Student: The target is a bacterial toxin-antitoxin system YwqK family antitoxin.

Target sequence: MGAEEFGGDGVHVERHRDGSVRARGPVLDGKPEGYWEWFRLDGTKLRSGHFTDGEPVGEWATYDRQGRLYKTTQR

Starting antibody Fv, numbered sequentially along each chain: VH: QVQLVQSGAEVKKPGSSVKVSCKASGGSSDMYTTSWVRQAPGQGLEYLGEVNVDFDTLNYNKKFKGRVTITADKSTSTAYMELSSLRSEDTAVYYCARGIYNISKIFRTSSYWGQGTMVTVSS VL: DVVMTQSPLSLPVTLGQPASISCRSSQSVVDSNGNNLLNWFQQRPGQSPRRLIYKASNRDSGVPDRFSGSGSGTDFTLKISRVEAEDVGVYYCMQDFHDPDTFGQGTKLEIK

This is the structural model for those sequences.
Amino acid sequence: MGAEEFGGDGVHVERHRDGSVRARGPVLDGKPEGYWEWFRLDGTKLRSGHFTDGEPVGEWATYDRQGRLYKTTQR
Amino acid sequence: QVQLVQSGAEVKKPGSSVKVSCKASGGSSDMYTTSWVRQAPGQGLEYLGEVNVDFDTLNYNKKFKGRVTITADKSTSTAYMELSSLRSEDTAVYYCARGIYNISKIFRTSSYWGQGTMVTVSS
Amino acid sequence: DVVMTQSPLSLPVTLGQPASISCRSSQSVVDSNGNNLLNWFQQRPGQSPRRLIYKASNRDSGVPDRFSGSGSGTDFTLKISRVEAEDVGVYYCMQDFHDPDTFGQGTKLEIK
């Protein structure tokens, strides 16, 4: 199992091949931290949630293609 | 553990089409990208394209000029690659490979490969 | 397309000795976050490829620590600190920053 490495602290943006945002959120000490969002190719939000110390925490939301809350998961 | 099982070997005539399936079992199936790669006998690896139904992404290597069609059916955890207008140089082993976005480990990716599907194009 | 050039193409190595494989890309493979989107794959005889390294230097799950990746920008290296018999196969670098994804020609590692 390999560990994911990030660059320095700050907001990271992962992009789809067309350059649109796929995921974004803060990184602290090489790990995801705080609020993260994921987006489909058409720009609609797919998922959101929080990390603490690189681990998912709290309520995580998944959205349908109309932007409506489809599902929540507790972490 | 994710296992990728591909459809069986095919012998095809030039000008016809082939459709290879790639079914995933085991592990989480929440978010994943299925990529297709081929390898002609004794040769290296060549990327064909990929699909991710969660992100609505689909990409094709332009080298194939629209001859490749990649689809996926999330309800059956199966991806498909169809190559049309077959030529003898399309003789190769076709592999599917899967990168997984696991919801609980979002930045950890894994690479799993199918066993390969031999496609032979001969007159 | 981004051309990935591997060197050497054939690599006979004495068991227990180190091995080093070079991969050079015709364009930078660094994304906007500073990640080098360069991967290394191993294909043992008769088997499907297996990813060893992603983002230039991160070992995939289950990959022994004798494998290491390094480099940045356009110049990358895969090293095996002590070659074992099970390491026989063909090694490929691959970039997945530029469209389309492209592989190097492969380096065949053999035990002398």
């Amino acid at each position: 199992m390999g560990a994911e490495e990030f660059g320095g602290d700050g907001v990271h943006v992962e992009r789809h091949r067309d350059g649109s945002v796929r995921a974004r959120g803060p990184v602290l000490d090489g790990k995801p931290e705080g609020y993260w969002e994921w987006f489909r190719l058409d720009g609609t939000k797919l998922r959101s949630g929080h990390f603490t110390d690189g681990e998912p925490v709290g309520e995580w939301a998944t959205y349908d293609r109309q932007g409506r809350l489809y599902k929540t998961t507790q972490r | 553990q994710v296992q990728l099982v591909q459809s069986g070997a095919e012998v095809k005539k030039p000008g016809s089409s082939v459709k290879v399936s790639c079914k995933a079992s085991g592990g989480s199936s929440d978010m994943y990208t299925t990529s297709w790669v081929r390898q002609a006998p004794g040769q290296g690896l060549e990327y064909l394209g990929e699909v991710n139904v969660d992100f609505d992404t689909l990409n094709y290597n332009k080298k194939f000029k629209g001859r490749v069609t990649i689809t996926a059916d999330k309800s059956t955890s199966t991806a498909y690659m169809e190559l049309s207008s077959l030529r003898s140089e399309d003789t190769a082993v076709y592999y599917c490979a899967r990168g997984i976005y696991n919801i609980s480990k979002i930045f950890r990716t894994s690479s799993y490969w199918g066993q390969g599907t031999m496609v032979t194009v001969s007159s | 397309d981004v051309v990935m050039t591997q060197s050497p193409l054939s690599l006979p190595v004495t068991l227990g000795q180190p091995a080093s494989i070079s991969c050079r890309s015709s364009q930078s493979v660094v994304d906007s976050n500073g990640n080098n989107l360069l991967n290394w794959f191993q294909q043992r005889p008769g088997q499907s490829p297996r990813r060893l390294i992603y983002k230039a230097s991160n070992r995939d799950s289950g990959v022994p620590d004798r494998f290491s990746g390094s480099g940045s920008g356009t110049d990358f290296t895969l090293k095996i600190s002590r070659v074992e018999a099970e390491d026989v196969g063909v090694y490929y670098c691959m970039q997945d920053f530029h469209d389309p994804d492209t592989f190097g020609q492969g380096t065949k590692l053999e035990i002398k």

Every structure and effect on binding here is a computed prediction, not a measurement.

How does heavy-chain I103->F + F107->G fare?

Tutor: It ranks better than the start and becomes the incumbent, the design that further mutations build on. Heavy-chain I103 rests against target W60, while the larger phenylalanine also reaches W38 and R47. Glycine at 107 gives up the old ring's contacts with target F6 and P32 and only grazes E14. The mutations come together, so neither can take the credit alone.

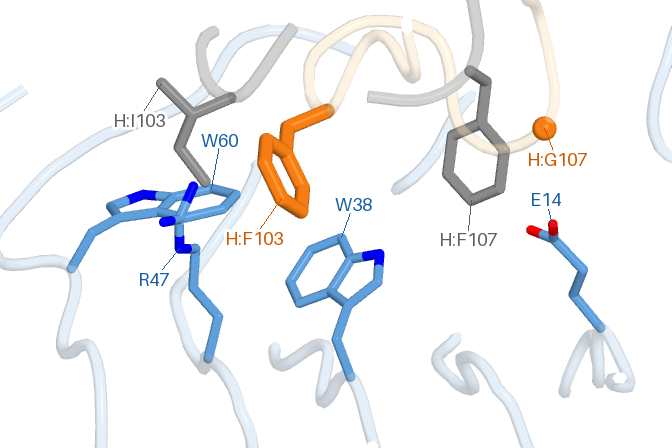
Heavy-chain I103->F + F107->G, with the old binder laid onto the new pose, old side chains gray, new ones orange, and target E14, W38, R47 and W60 blue. These views use one predicted model apiece and draw its polar contacts as dashes; some don't hold up in repeat predictions, and the text doesn't count them.

Student: What about light-chain N33->L?

Tutor: It is expected to hurt, so the incumbent stays. In CDR-L1, N33 lies against target H12 and hydrogen-bonds to the backbone of V13. A leucine side chain cannot make that bond, which may explain the loss, though this candidate has no reliable pose to inspect.

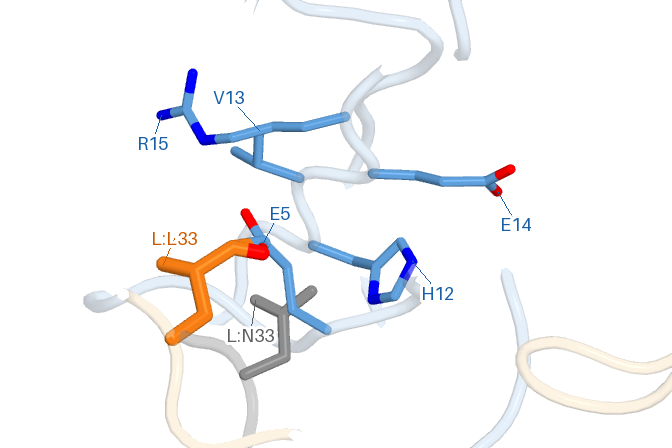
Light-chain N33->L near target H12, V13, E14 and R15.

Student: And heavy-chain I106->L?

Tutor: Predicted binding is greatly improved, making this the incumbent. In CDR-H3, isoleucine contacts target F6, P32, W36 and F51. Leucine keeps F6 and W36, trades the others for E14 and W38, and adds a hydrogen bond from its backbone to target R22. Moving the side-chain branch away from the backbone may let the loop settle more comfortably. That apparently outweighs heavy-chain Y101 losing its hydrogen bond to target E14, and light-chain D31 approaching the like charge of E14.

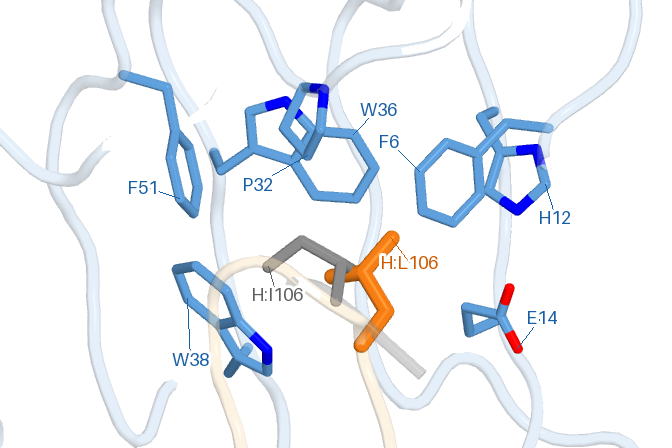
Heavy-chain I106->L among target F6, E14, P32, W36, W38 and F51.

Student: What does heavy-chain S104->R do?

Tutor: The modelled interface deteriorates sharply, and serine stays. S104 hydrogen-bonds to the backbone of target G54. Arginine instead lies along target E55 and P56, forming a salt bridge with E55, while heavy-chain L106 loses its bond to target R22. The long side chain seems to disturb CDR-H3 more than the new charge pair can repay.

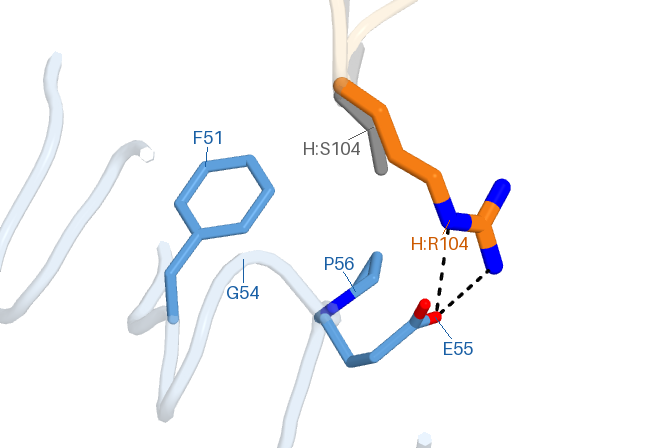
Heavy-chain S104->R beside target G54, E55 and P56.

Student: How about heavy-chain R108->F + light-chain F97->L?

Tutor: This candidate outperforms the incumbent in silico, and both mutations carry forward. Heavy-chain R108 sits near target R17, positive against positive, whereas neutral phenylalanine just brushes target R22. Light-chain 97, in CDR-L3, has no consistent target contact either way. Elsewhere, light-chain D31 no longer crowds target E14, and heavy-chain L106 trades target W38 for P32. Less charge repulsion is a plausible explanation, but the mutations' effects cannot be separated.

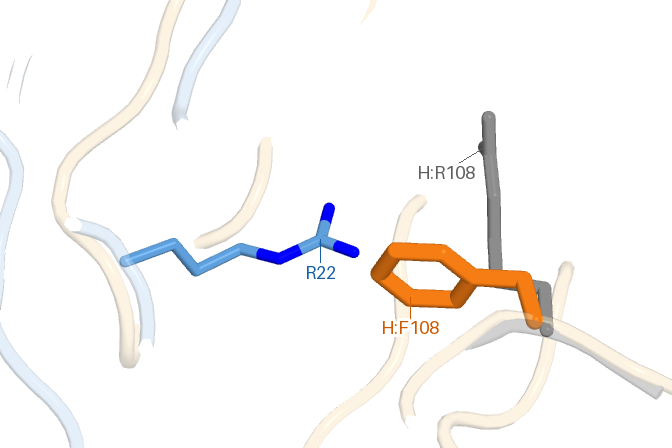
Heavy-chain R108->F with target R22.

Student: What happens with light-chain S32->T + D96->A?

Tutor: Predicted binding is essentially unchanged, and neither is kept. Before and after, position 32 only skims target R15, and position 96 target R17. Such marginal contact probably explains why even removing an acid near an arginine matters little.

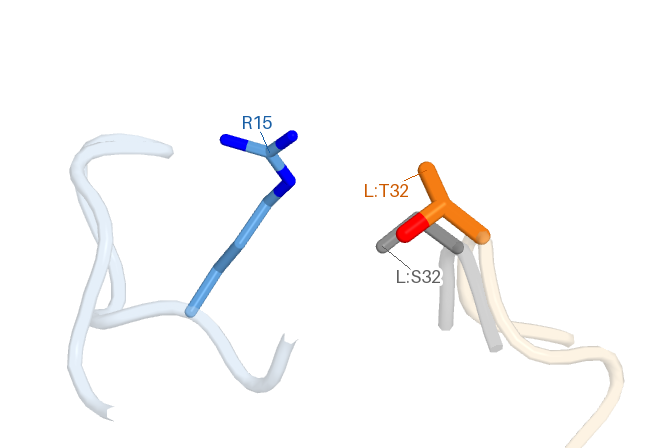
Light-chain S32->T next to target R15.

Student: And heavy-chain D54->M + L106->K?

Tutor: It ranks far worse and is dropped. The candidate cannot be placed with confidence, so only the old contacts offer clues. D54, in CDR-H2, lightly touches target R40, L46 and R65, while L106 nestles against target E14, P32 and W36. Lysine would bring a charge into a largely nonpolar spot, and methionine removes an acid near arginines. Either could contribute.

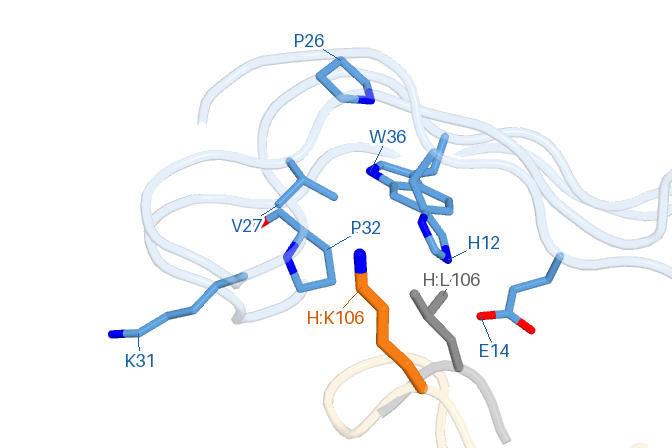
Heavy-chain L106->K laid onto the earlier design's pose, near target E14, P32 and W36.

Student: What is the effect of heavy-chain F55->I?

Tutor: Predicted binding is greatly reduced, so F55 remains. Its ring, in CDR-H2, fits among target H16, R22, W38 and L46. Isoleucine keeps the backbone hydrogen bond to target L41 but, of those ring partners, retains only H16. Heavy-chain E50 also loses its salt bridge to target R17, and heavy-chain M31 leaves target L46 and R47. The broad, flat ring appears to seat the surrounding interface as well as fill its own site.

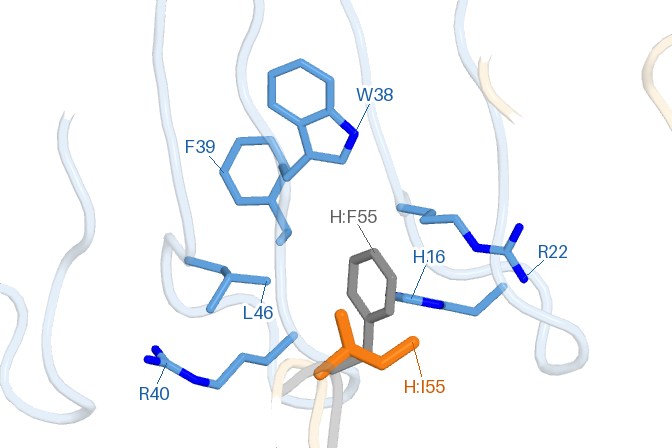
Heavy-chain F55->I among target H16, R22, W38 and L46.

Student: How does heavy-chain F103->Y compare?

Tutor: It ranks about level, and the incumbent holds. Tyrosine preserves the contacts with target W38, R47 and W60, adding F51 and a hydrogen bond to R47. Meanwhile, heavy-chain M31 loses contact with R47, so gains and losses may cancel.

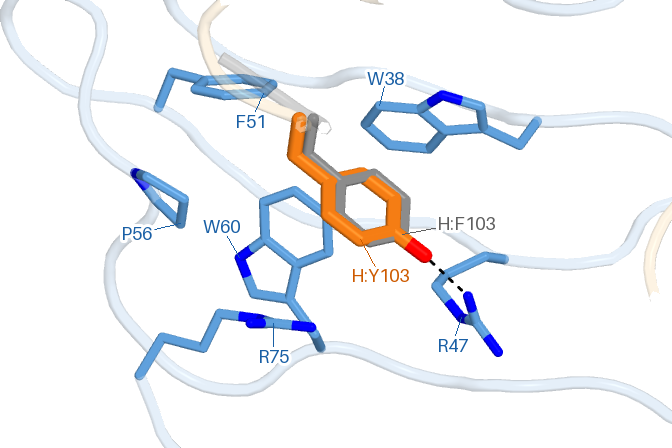
Heavy-chain F103->Y with target W38, R47, F51 and W60.

Student: What about light-chain D101->Y?

Tutor: It underperforms badly in silico and is set aside. D101, in CDR-L3, forms a salt bridge with target R17, which a bulky, neutral tyrosine cannot reproduce. That is the likely cause, although no dependable pose emerges.

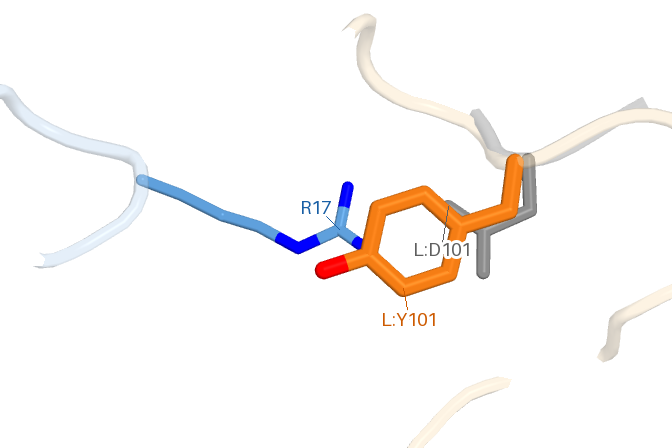
Light-chain D101->Y laid onto the earlier design's pose beside target R17.

Student: And heavy-chain D56->F + L106->Y?

Tutor: The pair is expected to hurt considerably, so neither is adopted. Phenylalanine cannot keep D56's salt bridge to target R65, and tyrosine may be too large for leucine's place against target E14, P32 and W36. The new pose is uncertain, and either mutation could be responsible.

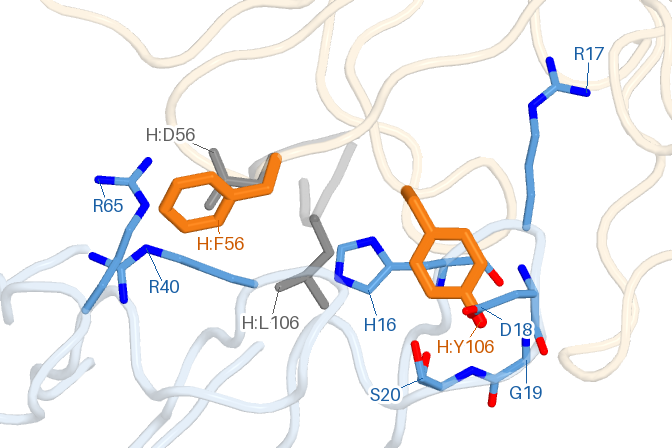
Heavy-chain D56->F + L106->Y laid onto the earlier design's pose, with target H16, R17, R40 and R65.

Student: Where does heavy-chain F55->I + S104->Y land?

Tutor: It ranks far worse than the incumbent, which stays. Isoleucine touches target H16 and R40 and keeps the backbone bond to L41, but lacks the ring's contacts with R22, W38 and L46. Tyrosine replaces serine's bond to target G54 with one to R47 and leans on P56, W60 and R75. These additions do not rescue the candidate, and heavy-chain M31 and E50 lose the same contacts as with F55->I alone.

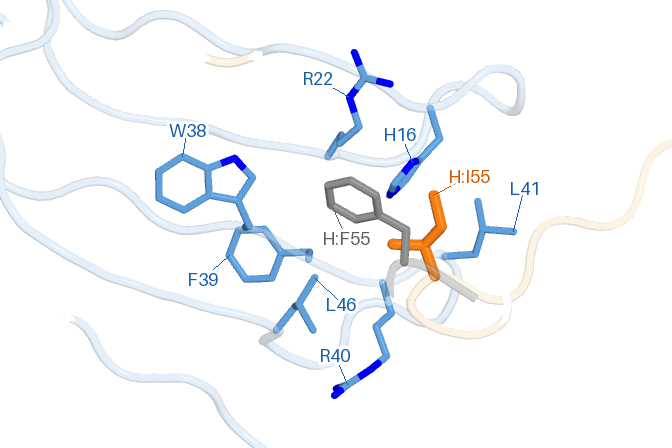
Heavy-chain F55->I near target H16, R22, W38, R40, L41 and L46.

Student: What of heavy-chain F55->L + light-chain D101->F?

Tutor: Predicted binding falls steeply, and both are discarded. With no trustworthy pose, the new contacts are unknown. The candidate removes both the ring beside target H16, R22, W38 and L46 and an acid paired with target R17. Other mutations at each position hurt on their own, so both are suspects.

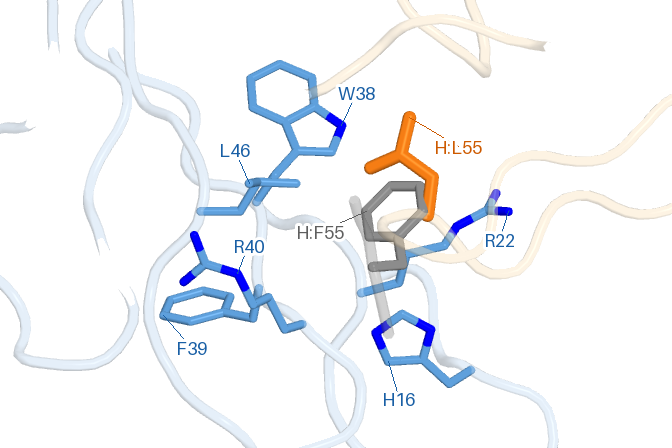
Heavy-chain F55->L with target H16, R22, W38 and L46.

Student: How does heavy-chain F103->I + light-chain D99->S do?

Tutor: It roughly ties in silico, leaving the incumbent in place. Isoleucine holds target W38 and W60 but not R47, while light-chain 99 goes from no stable contact to a faint one with target R17. Heavy-chain L106 gains target W38, heavy-chain M31 loses target L46, and heavy-chain S104 loses its bond to target G54. Neither that bond nor a ring at 103 looks essential in this setting.

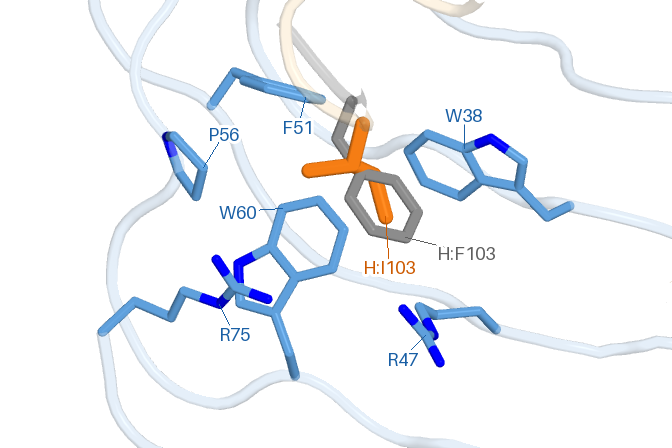
Heavy-chain F103->I beside target W38, R47 and W60.

Student: And heavy-chain T57->Y + N59->I?

Tutor: The modelled interface deteriorates severely, so the pair is rejected. The direct contacts do not explain it: before and after, position 57 meets target L41 and position 59 grazes target R17. The cost may be indirect, since heavy-chain D56 moves against target R40 and near the like-charged D42. Contacts also disappear between heavy-chain M31 and target R47, heavy-chain L106 and target P32, and light-chain N33 and target H12.

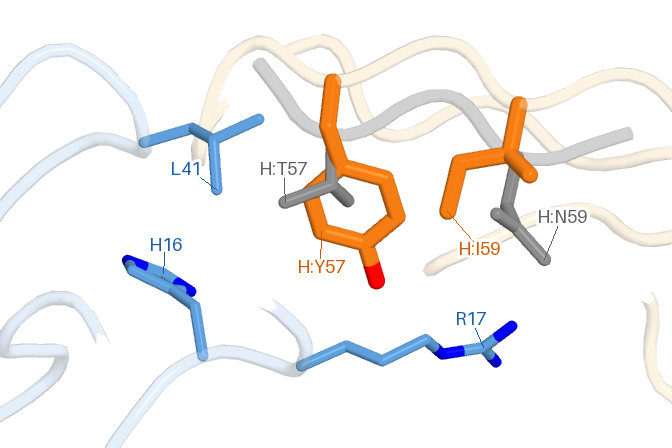
Heavy-chain T57->Y + N59->I near target H16, R17 and L41.

Student: What does heavy-chain F103->D do?

Tutor: Predicted binding stays about the same, and F103 is retained. Aspartate gives up target W38, still touches W60, and forms salt bridges with R47 and R75. Heavy-chain D30 loses its own bridge to R47, while heavy-chain K105 gains one to target E5. Because this site offers both tryptophans and arginines, charge pairing can apparently stand in for nonpolar contact.

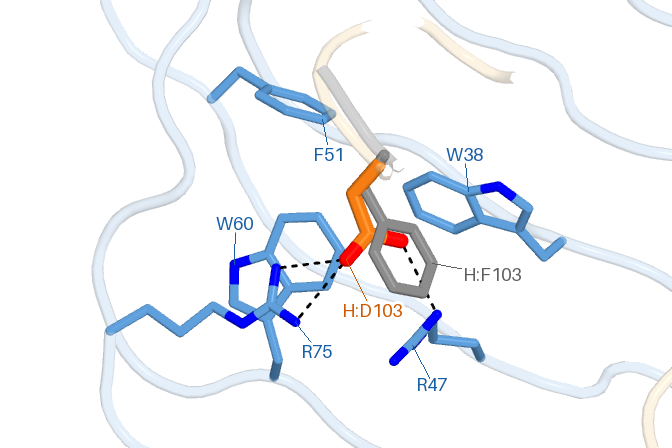
Heavy-chain F103->D among target W38, R47, W60 and R75.

Student: How about heavy-chain F55->I + L106->F?

Tutor: It underperforms by a wide margin in silico and is not kept. Phenylalanine at 106 spreads across target F6, A23, P32, W36, W38 and F51, but lacks leucine's contact with E14 and backbone bond to R22. Isoleucine at 55 again gives up target R22, W38 and L46, and heavy-chain E50 again loses target R17. Since F55->I is very costly alone, this says little about F106 itself.

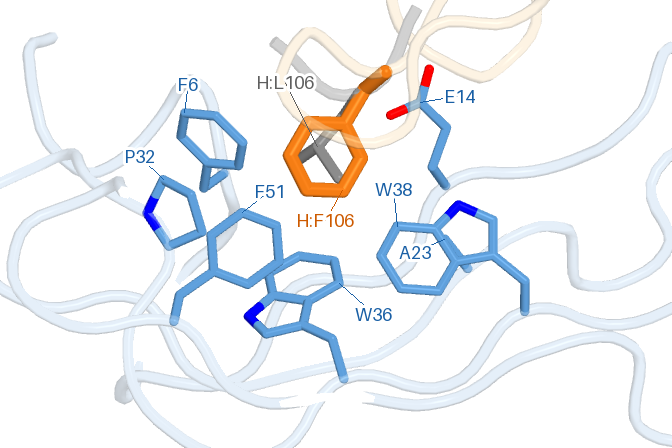
Heavy-chain L106->F with target F6, A23, P32, W36, W38 and F51.

Student: Which design ranks best overall?

Tutor: The incumbent, carrying heavy-chain I103->F + I106->L + F107->G + R108->F and light-chain F97->L. It ranks far better than the start, and its interface is predicted with confidence.

Final sequence: VH: QVQLVQSGAEVKKPGSSVKVSCKASGGSSDMYTTSWVRQAPGQGLEYLGEVNVDFDTLNYNKKFKGRVTITADKSTSTAYMELSSLRSEDTAVYYCARGIYNFSKLGFTSSYWGQGTMVTVSS VL: DVVMTQSPLSLPVTLGQPASISCRSSQSVVDSNGNNLLNWFQQRPGQSPRRLIYKASNRDSGVPDRFSGSGSGTDFTLKISRVEAEDVGVYYCMQDLHDPDTFGQGTKLEIK

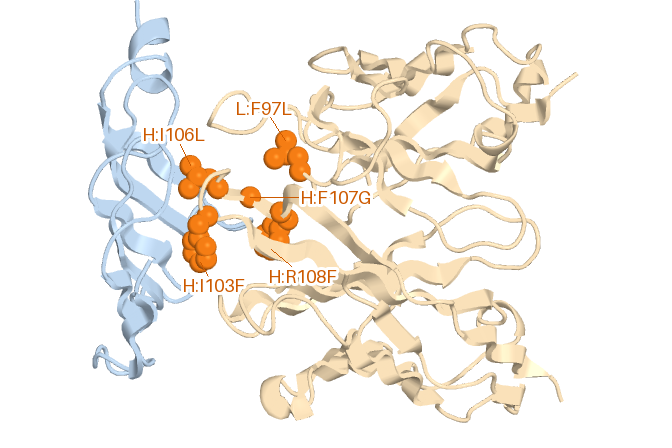
The whole final complex, with the target pale blue, the binder pale orange, and side chains that differ from the start as orange spheres.

Student: So what does this target want from a binder?

Tutor: The predictions favor an aromatic ring at heavy-chain 55, set among target H16, R22, W38 and L46, and leucine at heavy-chain 106, against target P32 and W36 with its backbone bonded to R22. Leucine there is the one gain traced to a single mutation.

Around these, they favor acids facing the target's arginines: light-chain D101 and heavy-chain E50 at R17, heavy-chain D56 at R65, and heavy-chain D30 at R47. The evidence is most direct for D101. Small polar side chains suit light-chain 33 and heavy-chain 104, where asparagine and serine reach the target's backbone. Heavy-chain 103 is permissive, accepting aromatic, aliphatic or acidic residues.

Avoid removing the heavy-chain F55 ring or the light-chain D101 charge, or putting a long side chain at heavy-chain 104. Paired mutations also caution, less directly, against positive charge at heavy-chain 106 or 108, and against tyrosine and isoleucine together at heavy-chain 57 and 59. Extra local contacts are not expected to help when they unseat the rest of the interface.